Edits to an antibody Fv against a GIY-YIG nuclease family protein

Target sequence: MSSYERIIGVAFRHEDKGVYSLLAPARHGQVLRLVIGCYPDDRDAAHKGEQGFITDRARFVTREEAREIVAWEMQRTTAVKLEHYPRLMNHSSHGFEPSHHATQIFSEDLW

Starting Fv: VH: EVQLVESGGGLVKPGGSLKLSCAASGFTFKDYDMSWVRQTPEKRLELVAHINKNGRDTYYPDTVKGRFTISRDNAKNTLYLQMSSLKSEDTAMYYCTRALGTRGTFAYWGQGTTLTVSS VL: DIVMTQSHKFMSTSVGDRVSITCKASQDVGEGLAWYQQRPGQSPKLLIYSADFRYTGVPDRFTGSGSGTDFTFTISSVQAEDLAVYYCQQFRYYPLTFGGGTKLEIK

The two are predicted to dock like this:
Amino acid sequence: MSSYERIIGVAFRHEDKGVYSLLAPARHGQVLRLVIGCYPDDRDAAHKGEQGFITDRARFVTREEAREIVAWEMQRTTAVKLEHYPRLMNHSSHGFEPSHHATQIFSEDLW
Amino acid sequence: EVQLVESGGGLVKPGGSLKLSCAASGFTFKDYDMSWVRQTPEKRLELVAHINKNGRDTYYPDTVKGRFTISRDNAKNTLYLQMSSLKSEDTAMYYCTRALGTRGTFAYWGQGTTLTVSS
Amino acid sequence: DIVMTQSHKFMSTSVGDRVSITCKASQDVGEGLAWYQQRPGQSPKLLIYSADFRYTGVPDRFTGSGSGTDFTFTISSVQAEDLAVYYCQQFRYYPLTFGGGTKLEIK
Repeated sequence: MSSYERIIGVAFRHEDKGVYSLLAPARHGQVLRLVIGCYPDDRDAAHKGEQGFITDRARFVTREEAREIVAWEMQRTTAVKLEHYPRLMNHSSHGFEPSHHATQIFSEDLW
Repeated sequence: EVQLVESGGGLVKPGGSLKLSCAASGFTFKDYDMSWVRQTPEKRLELVAHINKNGRDTYYPDTVKGRFTISRDNAKNTLYLQMSSLKSEDTAMYYCTRALGTRGTFAYWGQGTTLTVSS
Repeated sequence: DIVMTQSHKFMSTSVGDRVSITCKASQDVGEGLAWYQQRPGQSPKLLIYSADFRYTGVPDRFTGSGSGTDFTFTISSVQAEDLAVYYCQQFRYYPLTFGGGTKLEIK
């Protein structure tokens, strides 16, 4: 298992209707508005599911899973991090420090 | 209809122990992360414990870590909070909560159960 | 820990007025902010999630705005049933933290 997986965008996994995604540098608010637009008869559509990310393998991942993917990638090389995640190296001290207090990632951490 | 009903609150002396329960209904309990949030007499709100849907991952803020234990029984649709080494600062209304699909956004709250820690 | 500051503990208003409640985060929380209403004797209720999205059943007069560190919750035309304490809460970083609350009172 030598291949790596990369986070490429924000996503929302609707409980019934599948996964909606937008590529970086989009934010979660933009994908939620896309979901609302797709279901004009359901004003609650944007909270009938889970926010997360989409990977370069077309896989939905939660914010927690995305944190692990990025953390594993960081262990391999810093050069790849800057290319894929322009804000990661400029993030304040509350970025990817593993602690019992930090379990999820936001698009603002990555781009 | 989602319902969360807390029980087990009461009066305890400092250093004592108490276990809170939360009966859940109206949703598939095993599919959701759950939390306890407390409200102090000064009306401040504070997360005190979080547990994921399978019960394997927990979180506690430093103010209660080592003293409080969150657990769940998915067969009984019940959430628990075991509290020990209680301090006067733990006096609060304790709410059972369930988040939206966005973690940490608490869409469902029970009515609460009161813990009073007093000499 | 991220401190969430609601600068006004109390605000007085009249039915029909527009009122805005502010919340400031000590660090950038992005869109990771929620607003809750707590009426006297009741549990908190979620009103706004992800800074500006209304939860189920929340009337249109309630709106949220802002991102990063500065957030505003607005009631466009206050009703008698809006008498409550309003809390902001960030969910970007653990520990999840709440503002101290702003109590809305009728003059």

The site spanned a helical patch from Gly29 to Ile36, the stretch from Arg43 to Gln51, Glu64, and the segment from His101 to Asp109. Antibody residues are marked HC (heavy chain) or LC (light chain) and numbered sequentially along each chain, and unmarked residues are the target's. All structures, and all verdicts on whether binding rose, fell or held, were computed rather than measured. Each mutant was compared with the parent sequence, the best design up to that point.

Mutant 1. With phenylalanine in place of both HC Arg103 and LC Tyr94, predicted affinity was about the same. HC Arg103 had formed a salt bridge with Glu64 and a hydrogen bond with Thr103, whereas the new ring lay against Gln104. LC Phe94 lost the tyrosine's contact with His101. These contacts appeared dispensable or replaceable, and the parent sequence was kept.

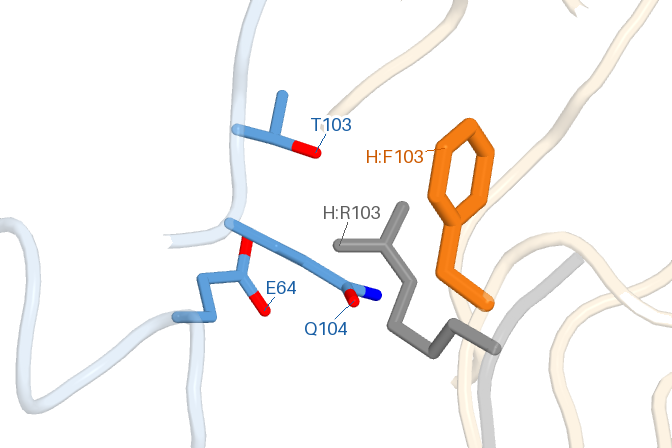
Phenylalanine in place of HC Arg103 near Glu64, Thr103 and Gln104, with the old side chain gray, the new one orange and target residues blue. The close-ups each come from a single predicted structure, whose polar contacts are dashed; the discussion ignores those that don't recur across predictions.

Mutant 2. Lysine in place of HC Gly101, serine in place of LC Glu31, proline in place of LC Tyr49 and valine in place of LC Phe53 weakened predicted binding. LC Tyr49 had packed against Ala46 and His47 and hydrogen-bonded to His47, which proline only grazed. LC Phe53 had covered Gly29, Leu32, Arg33, Ile36 and Ala46, but valine reached only Leu32. These losses probably outweighed new hydrogen bonds from LC Ser31 to Glu108.

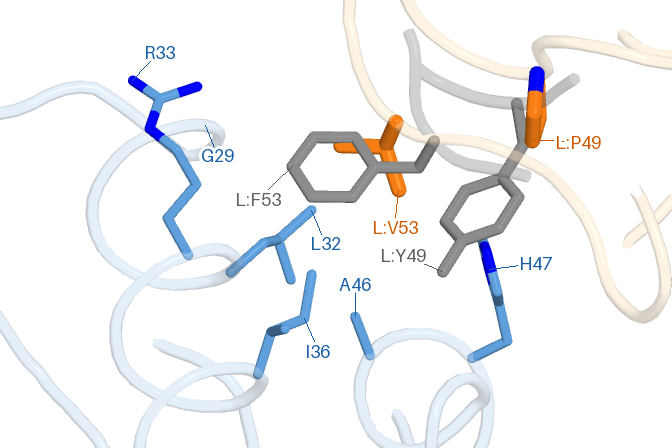
Valine in place of LC Phe53 and proline in place of LC Tyr49, with Leu32, Ile36, Ala46 and His47.

Mutant 3. Isoleucine in place of HC Gly101, with tryptophan in place of LC Phe53, was predicted to bind far worse. No reliable pose emerged. Either larger residue may have crowded its surroundings, the first near Gly49 to Gln51 and the second at the helical patch.

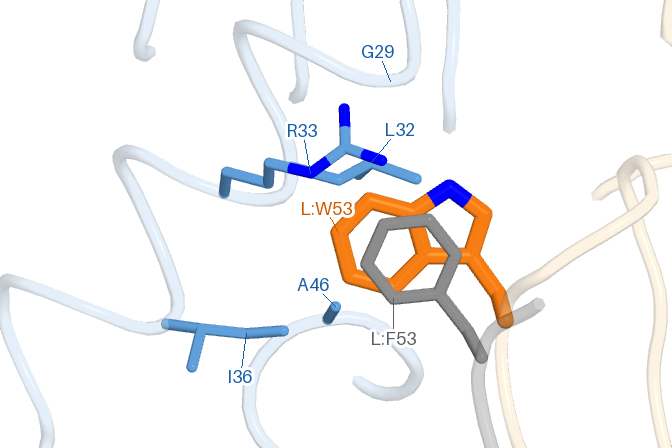
Tryptophan in place of LC Phe53, with Gly29, Leu32, Arg33, Ile36 and Ala46.

Mutant 4. Glutamate in place of LC Asp52 was expected to enhance affinity, and this mutant became the parent sequence. Both acids formed a salt bridge with Arg33, while HC Arg103 lost its hydrogen bond to Thr103. The extra methylene may have eased the ion pair's geometry, although the contacts alone did not explain the gain.

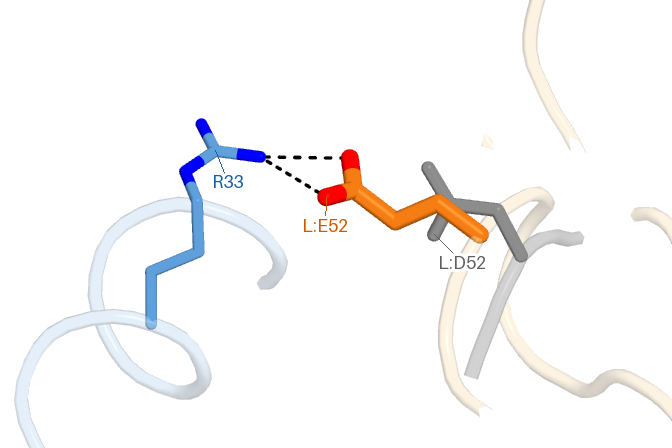
Glutamate in place of LC Asp52, with Arg33.

Mutant 5. With glycine in place of both LC Asp28 and LC Tyr55, the modelled interaction became much weaker. The first edit removed a salt bridge with Arg87, and the second removed a ring that had rested on His47. Either loss could have been responsible.

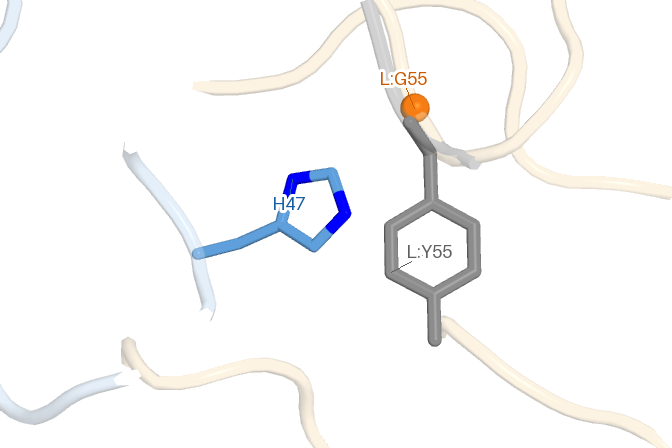
Glycine in place of LC Tyr55, with His47.

Mutant 6. Threonine in place of HC Asp33, phenylalanine in place of both LC Tyr49 and LC Leu96, and methionine in place of LC Arg92 gave far lower predicted affinity. The complex could not be modelled with confidence. Phenylalanine lacked the hydroxyl available to LC Tyr49 for bonding to Ala46 and His47, and methionine could not reproduce the salt bridge from LC Arg92 to Asp109. Removing the charge of HC Asp33 near Glu64 evidently did not compensate.

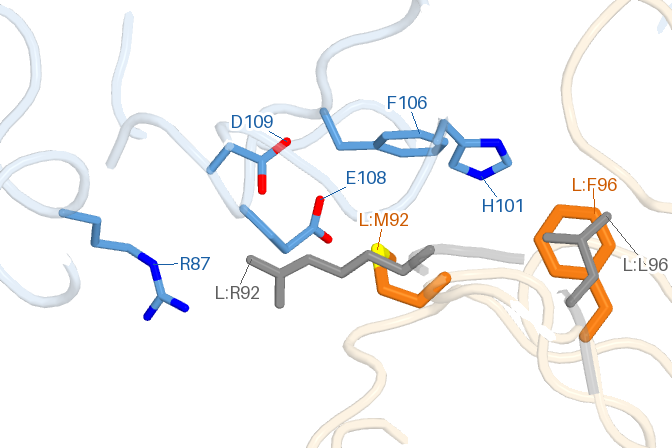
Methionine in place of LC Arg92 and phenylalanine in place of LC Leu96, with His101, Phe106, Glu108 and Asp109.

Mutant 7. Serine in place of LC Tyr49, with methionine in place of LC Arg92, was expected to reduce affinity sharply. Again no dependable pose was found. Serine offered a hydroxyl but lacked the ring's reach toward Ala46 and His47. Because the charge facing Asp109 was also removed, the two effects could not be separated.

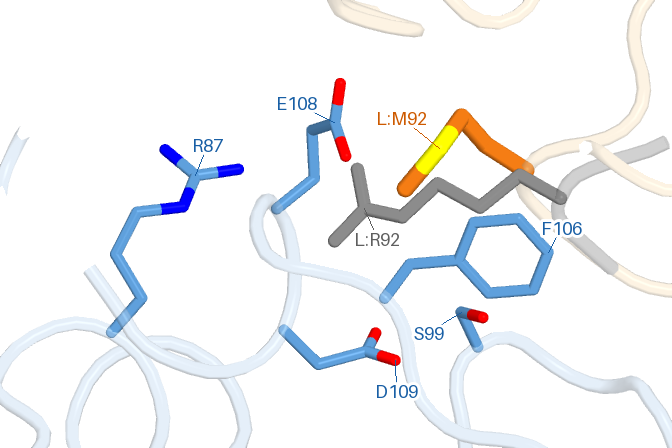
Methionine in place of LC Arg92, with Phe106, Glu108 and Asp109.

Mutant 8. Threonine in place of HC Arg103 left predicted binding essentially unchanged, and the parent sequence stayed. The arginine had only brushed Gln104 in this parent, so little was lost when threonine made no lasting contact. Neighbouring HC Thr102 gained a hydrogen bond to Glu50.

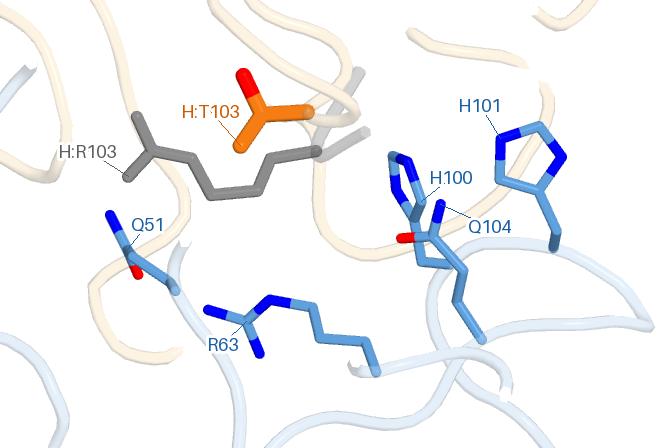
Threonine in place of HC Arg103, with Gln51, Arg63 and Gln104.

Mutant 9. A mutant with threonine in place of HC Gly104, leucine in place of both LC Tyr49 and LC Glu52, and serine in place of LC Tyr55 was predicted to bind much worse. Its placement was uncertain. Both light-chain rings against His47 and the acid paired with Arg33 were gone, which plausibly undermined that side of the interface.

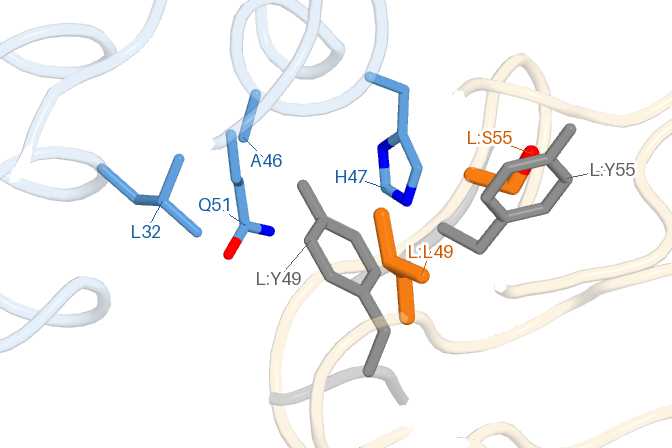
Leucine in place of LC Tyr49 and serine in place of LC Tyr55, with Ala46 and His47.

Mutant 10. With glutamine in place of LC Gly32 and phenylalanine in place of LC Tyr55, predicted affinity was higher, and both edits were carried forward. LC Gln32 packed against Phe106, which the glycine had not reached, while LC Phe91 drew away from it. LC Glu31 gained contact with Arg27. LC Phe55 still rested on His47, suggesting that the ring mattered more there than the hydroxyl.

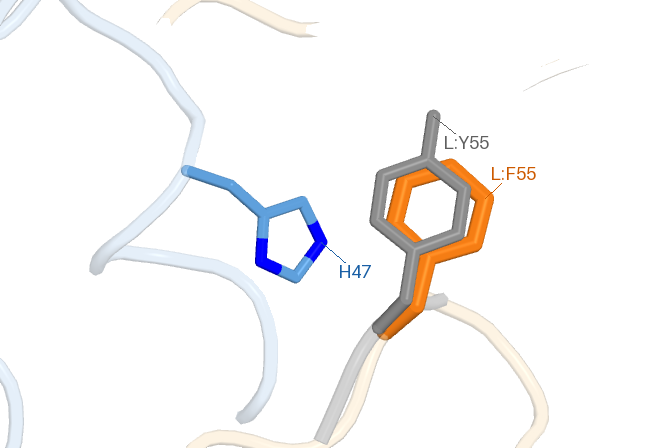
Phenylalanine in place of LC Tyr55, with His47.

Mutant 11. Arginine in place of LC Gly30, with glutamate in place of LC Arg54, made predicted binding far weaker. The new charges looked complementary, since LC Gly30 lay near Glu108 and LC Arg54 near Arg43, yet no credible pose resulted. A long side chain may have fitted poorly in the glycine's position.

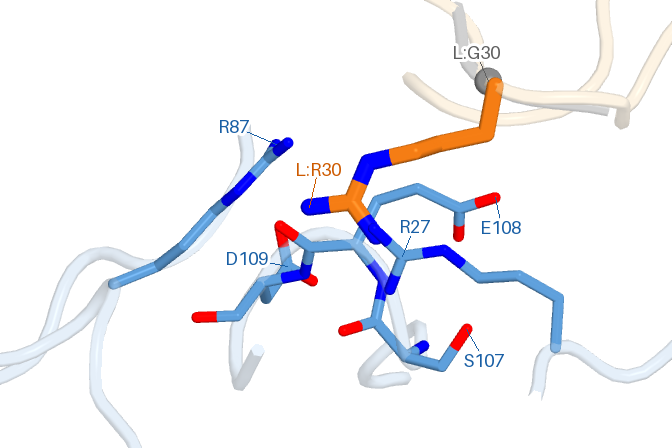
Arginine in place of LC Gly30, laid onto the parent's pose, with Arg27, Arg87 and Glu108.

Mutant 12. Valine in place of LC Gly30 greatly lowered predicted affinity. Valine packed against Glu108, which glycine had scarcely met, but adjacent LC Glu31 lost its contact with Arg27 and its hydrogen bond to the Gly29 backbone. This single edit suggested that the loop needed glycine's small size or backbone freedom.

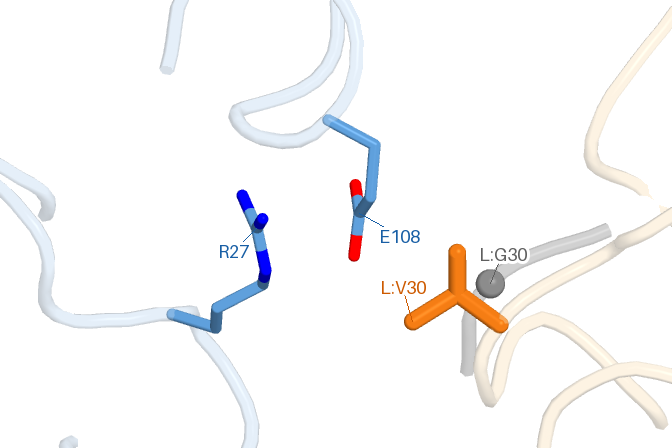
Valine in place of LC Gly30, with Arg27 and Glu108.

Mutant 13. With glutamine in place of both HC Gly101 and HC Arg103, glutamate in place of LC Gly30 and histidine in place of LC Tyr93, the modelled interaction weakened. LC Glu30 paired with Arg87 but sat near the like-charged Glu108, and LC Glu31 lost the same contacts as in mutant 12. HC Gln103 gave up this parent's salt bridge with Glu64, and LC His93 kept Ser99 but lost His100.

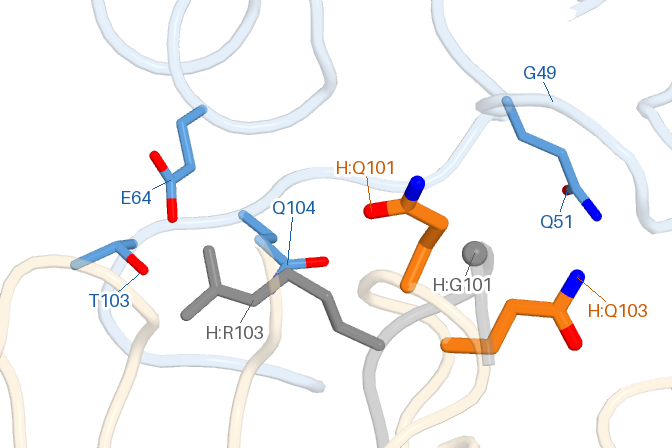
Glutamine in place of HC Arg103 and HC Gly101, with Gly49, Gln51, Glu64 and Gln104.

Mutant 14. Proline in place of LC Tyr49, with tryptophan in place of LC Tyr93, was predicted to bind far worse. The model gave no trustworthy arrangement. Proline could not supply the tyrosine's hydrogen bonds to Ala46 and His47, and tryptophan may have been too bulky beside Ser99 and His100.

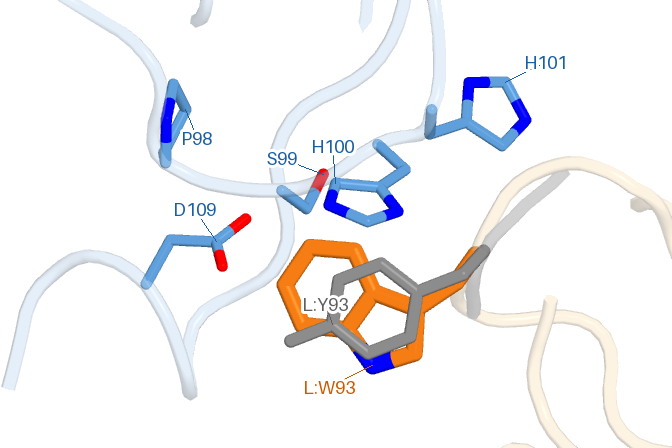
Tryptophan in place of LC Tyr93, laid onto the parent's pose, with Pro98, Ser99, His100 and His101.

Mutant 15. Asparagine in place of both HC Asp57 and HC Gly104, with glycine in place of both HC Thr102 and LC Phe91, strengthened predicted binding. This became the parent sequence. Positions that had made little or no contact now engaged: HC Asn57 packed against Thr103, the HC Gly102 backbone bonded to Arg63, and HC Asn104 bonded to Gln104. HC Asn52 gained a hydrogen bond to Glu64 as HC Arg103 lost its salt bridge there. The glycines may have made room for this rearrangement, but no edit could be credited alone.

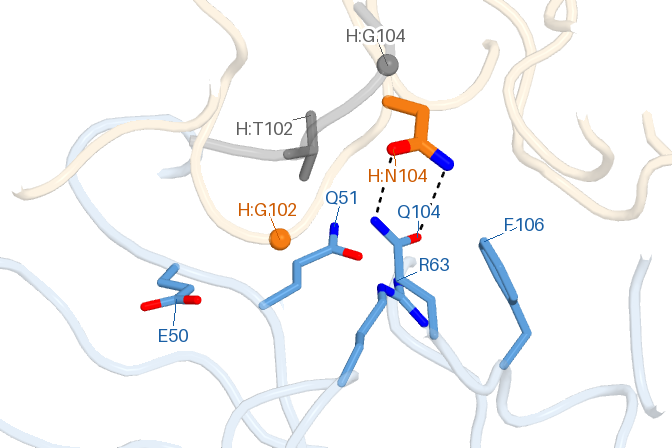
Glycine in place of HC Thr102 and asparagine in place of HC Gly104, with Gln51, Arg63 and Gln104.

Mutant 16. Threonine in place of HC Gly101, with lysine in place of LC Arg92, was expected to reduce affinity. Lysine preserved the contact with Phe106 and the salt bridge with Asp109. HC Thr101 packed against Glu50 but lost the glycine's backbone hydrogen bond with Gln51, while HC Asn52 parted from Glu64 and HC Lys53 from Glu50. The heavy-chain edit therefore seemed the likelier cause.

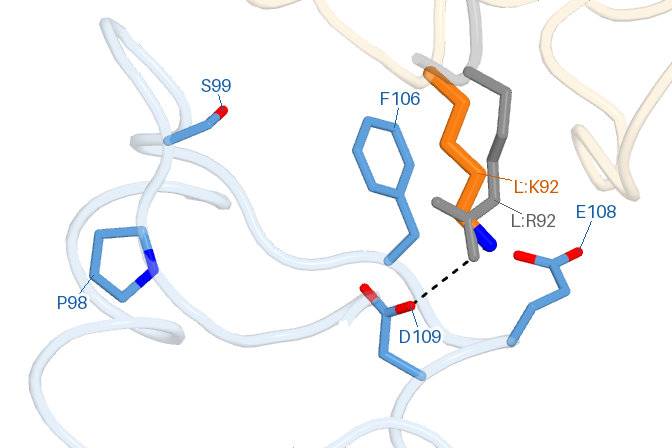
Lysine in place of LC Arg92, with Phe106, Glu108 and Asp109.

Mutant 17. With arginine in place of LC Phe55, serine in place of LC Thr56, leucine in place of LC Gly91 and tryptophan in place of LC Tyr94, predicted affinity was much lower. LC Arg55 merely skimmed His47, and LC Ser56 bonded to Asp44 instead of His47. HC Asn52 and HC Lys53 again lost their partners. These losses apparently outweighed new bonds from LC Trp94 to His100 and from HC Arg103 to Glu50 and Glu64.

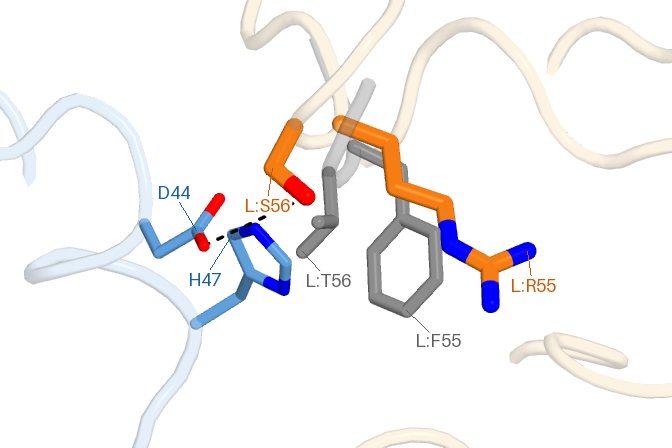
Serine in place of LC Thr56 and arginine in place of LC Phe55, with Asp44 and His47.

The best design was mutant 15, which also carried the edits of mutants 4 and 10. It was predicted to bind far better than the starting Fv, with a confidently modelled interface.

Final Fv: VH: EVQLVESGGGLVKPGGSLKLSCAASGFTFKDYDMSWVRQTPEKRLELVAHINKNGRNTYYPDTVKGRFTISRDNAKNTLYLQMSSLKSEDTAMYYCTRALGGRNTFAYWGQGTTLTVSS VL: DIVMTQSHKFMSTSVGDRVSITCKASQDVGEQLAWYQQRPGQSPKLLIYSAEFRFTGVPDRFTGSGSGTDFTFTISSVQAEDLAVYYCQQGRYYPLTFGGGTKLEIK

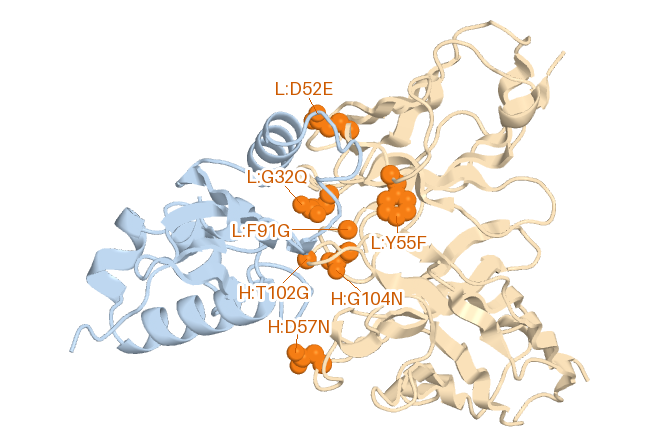
The final complex, with the target pale blue, the Fv pale orange and side chains that differ from the start as orange spheres.

The predictions favored enclosing His47 with LC Tyr49, an aromatic ring at LC 55, LC Thr56 and HC Leu100, and covering the Leu32 and Ile36 patch with LC Phe53. They favored glutamate over aspartate at LC 52 opposite Arg33, and a positive residue at LC 92 beside Phe106 and Asp109. LC Gln32 against Phe106 belonged to one favored combination. Another paired asparagines at HC 57 and HC 104, facing Thr103 and Gln104, with glycines at HC 102 and LC 91. HC 103 tolerated phenylalanine or threonine in the earlier designs.

The predictions argued against adding a side chain at LC Gly30 or HC Gly101, replacing LC Tyr49 or LC Phe53, removing the ring at LC 55, and neutralizing LC 92. Of these, only the LC Gly30 effect was seen with a single edit, and the rest were inferred from combinations.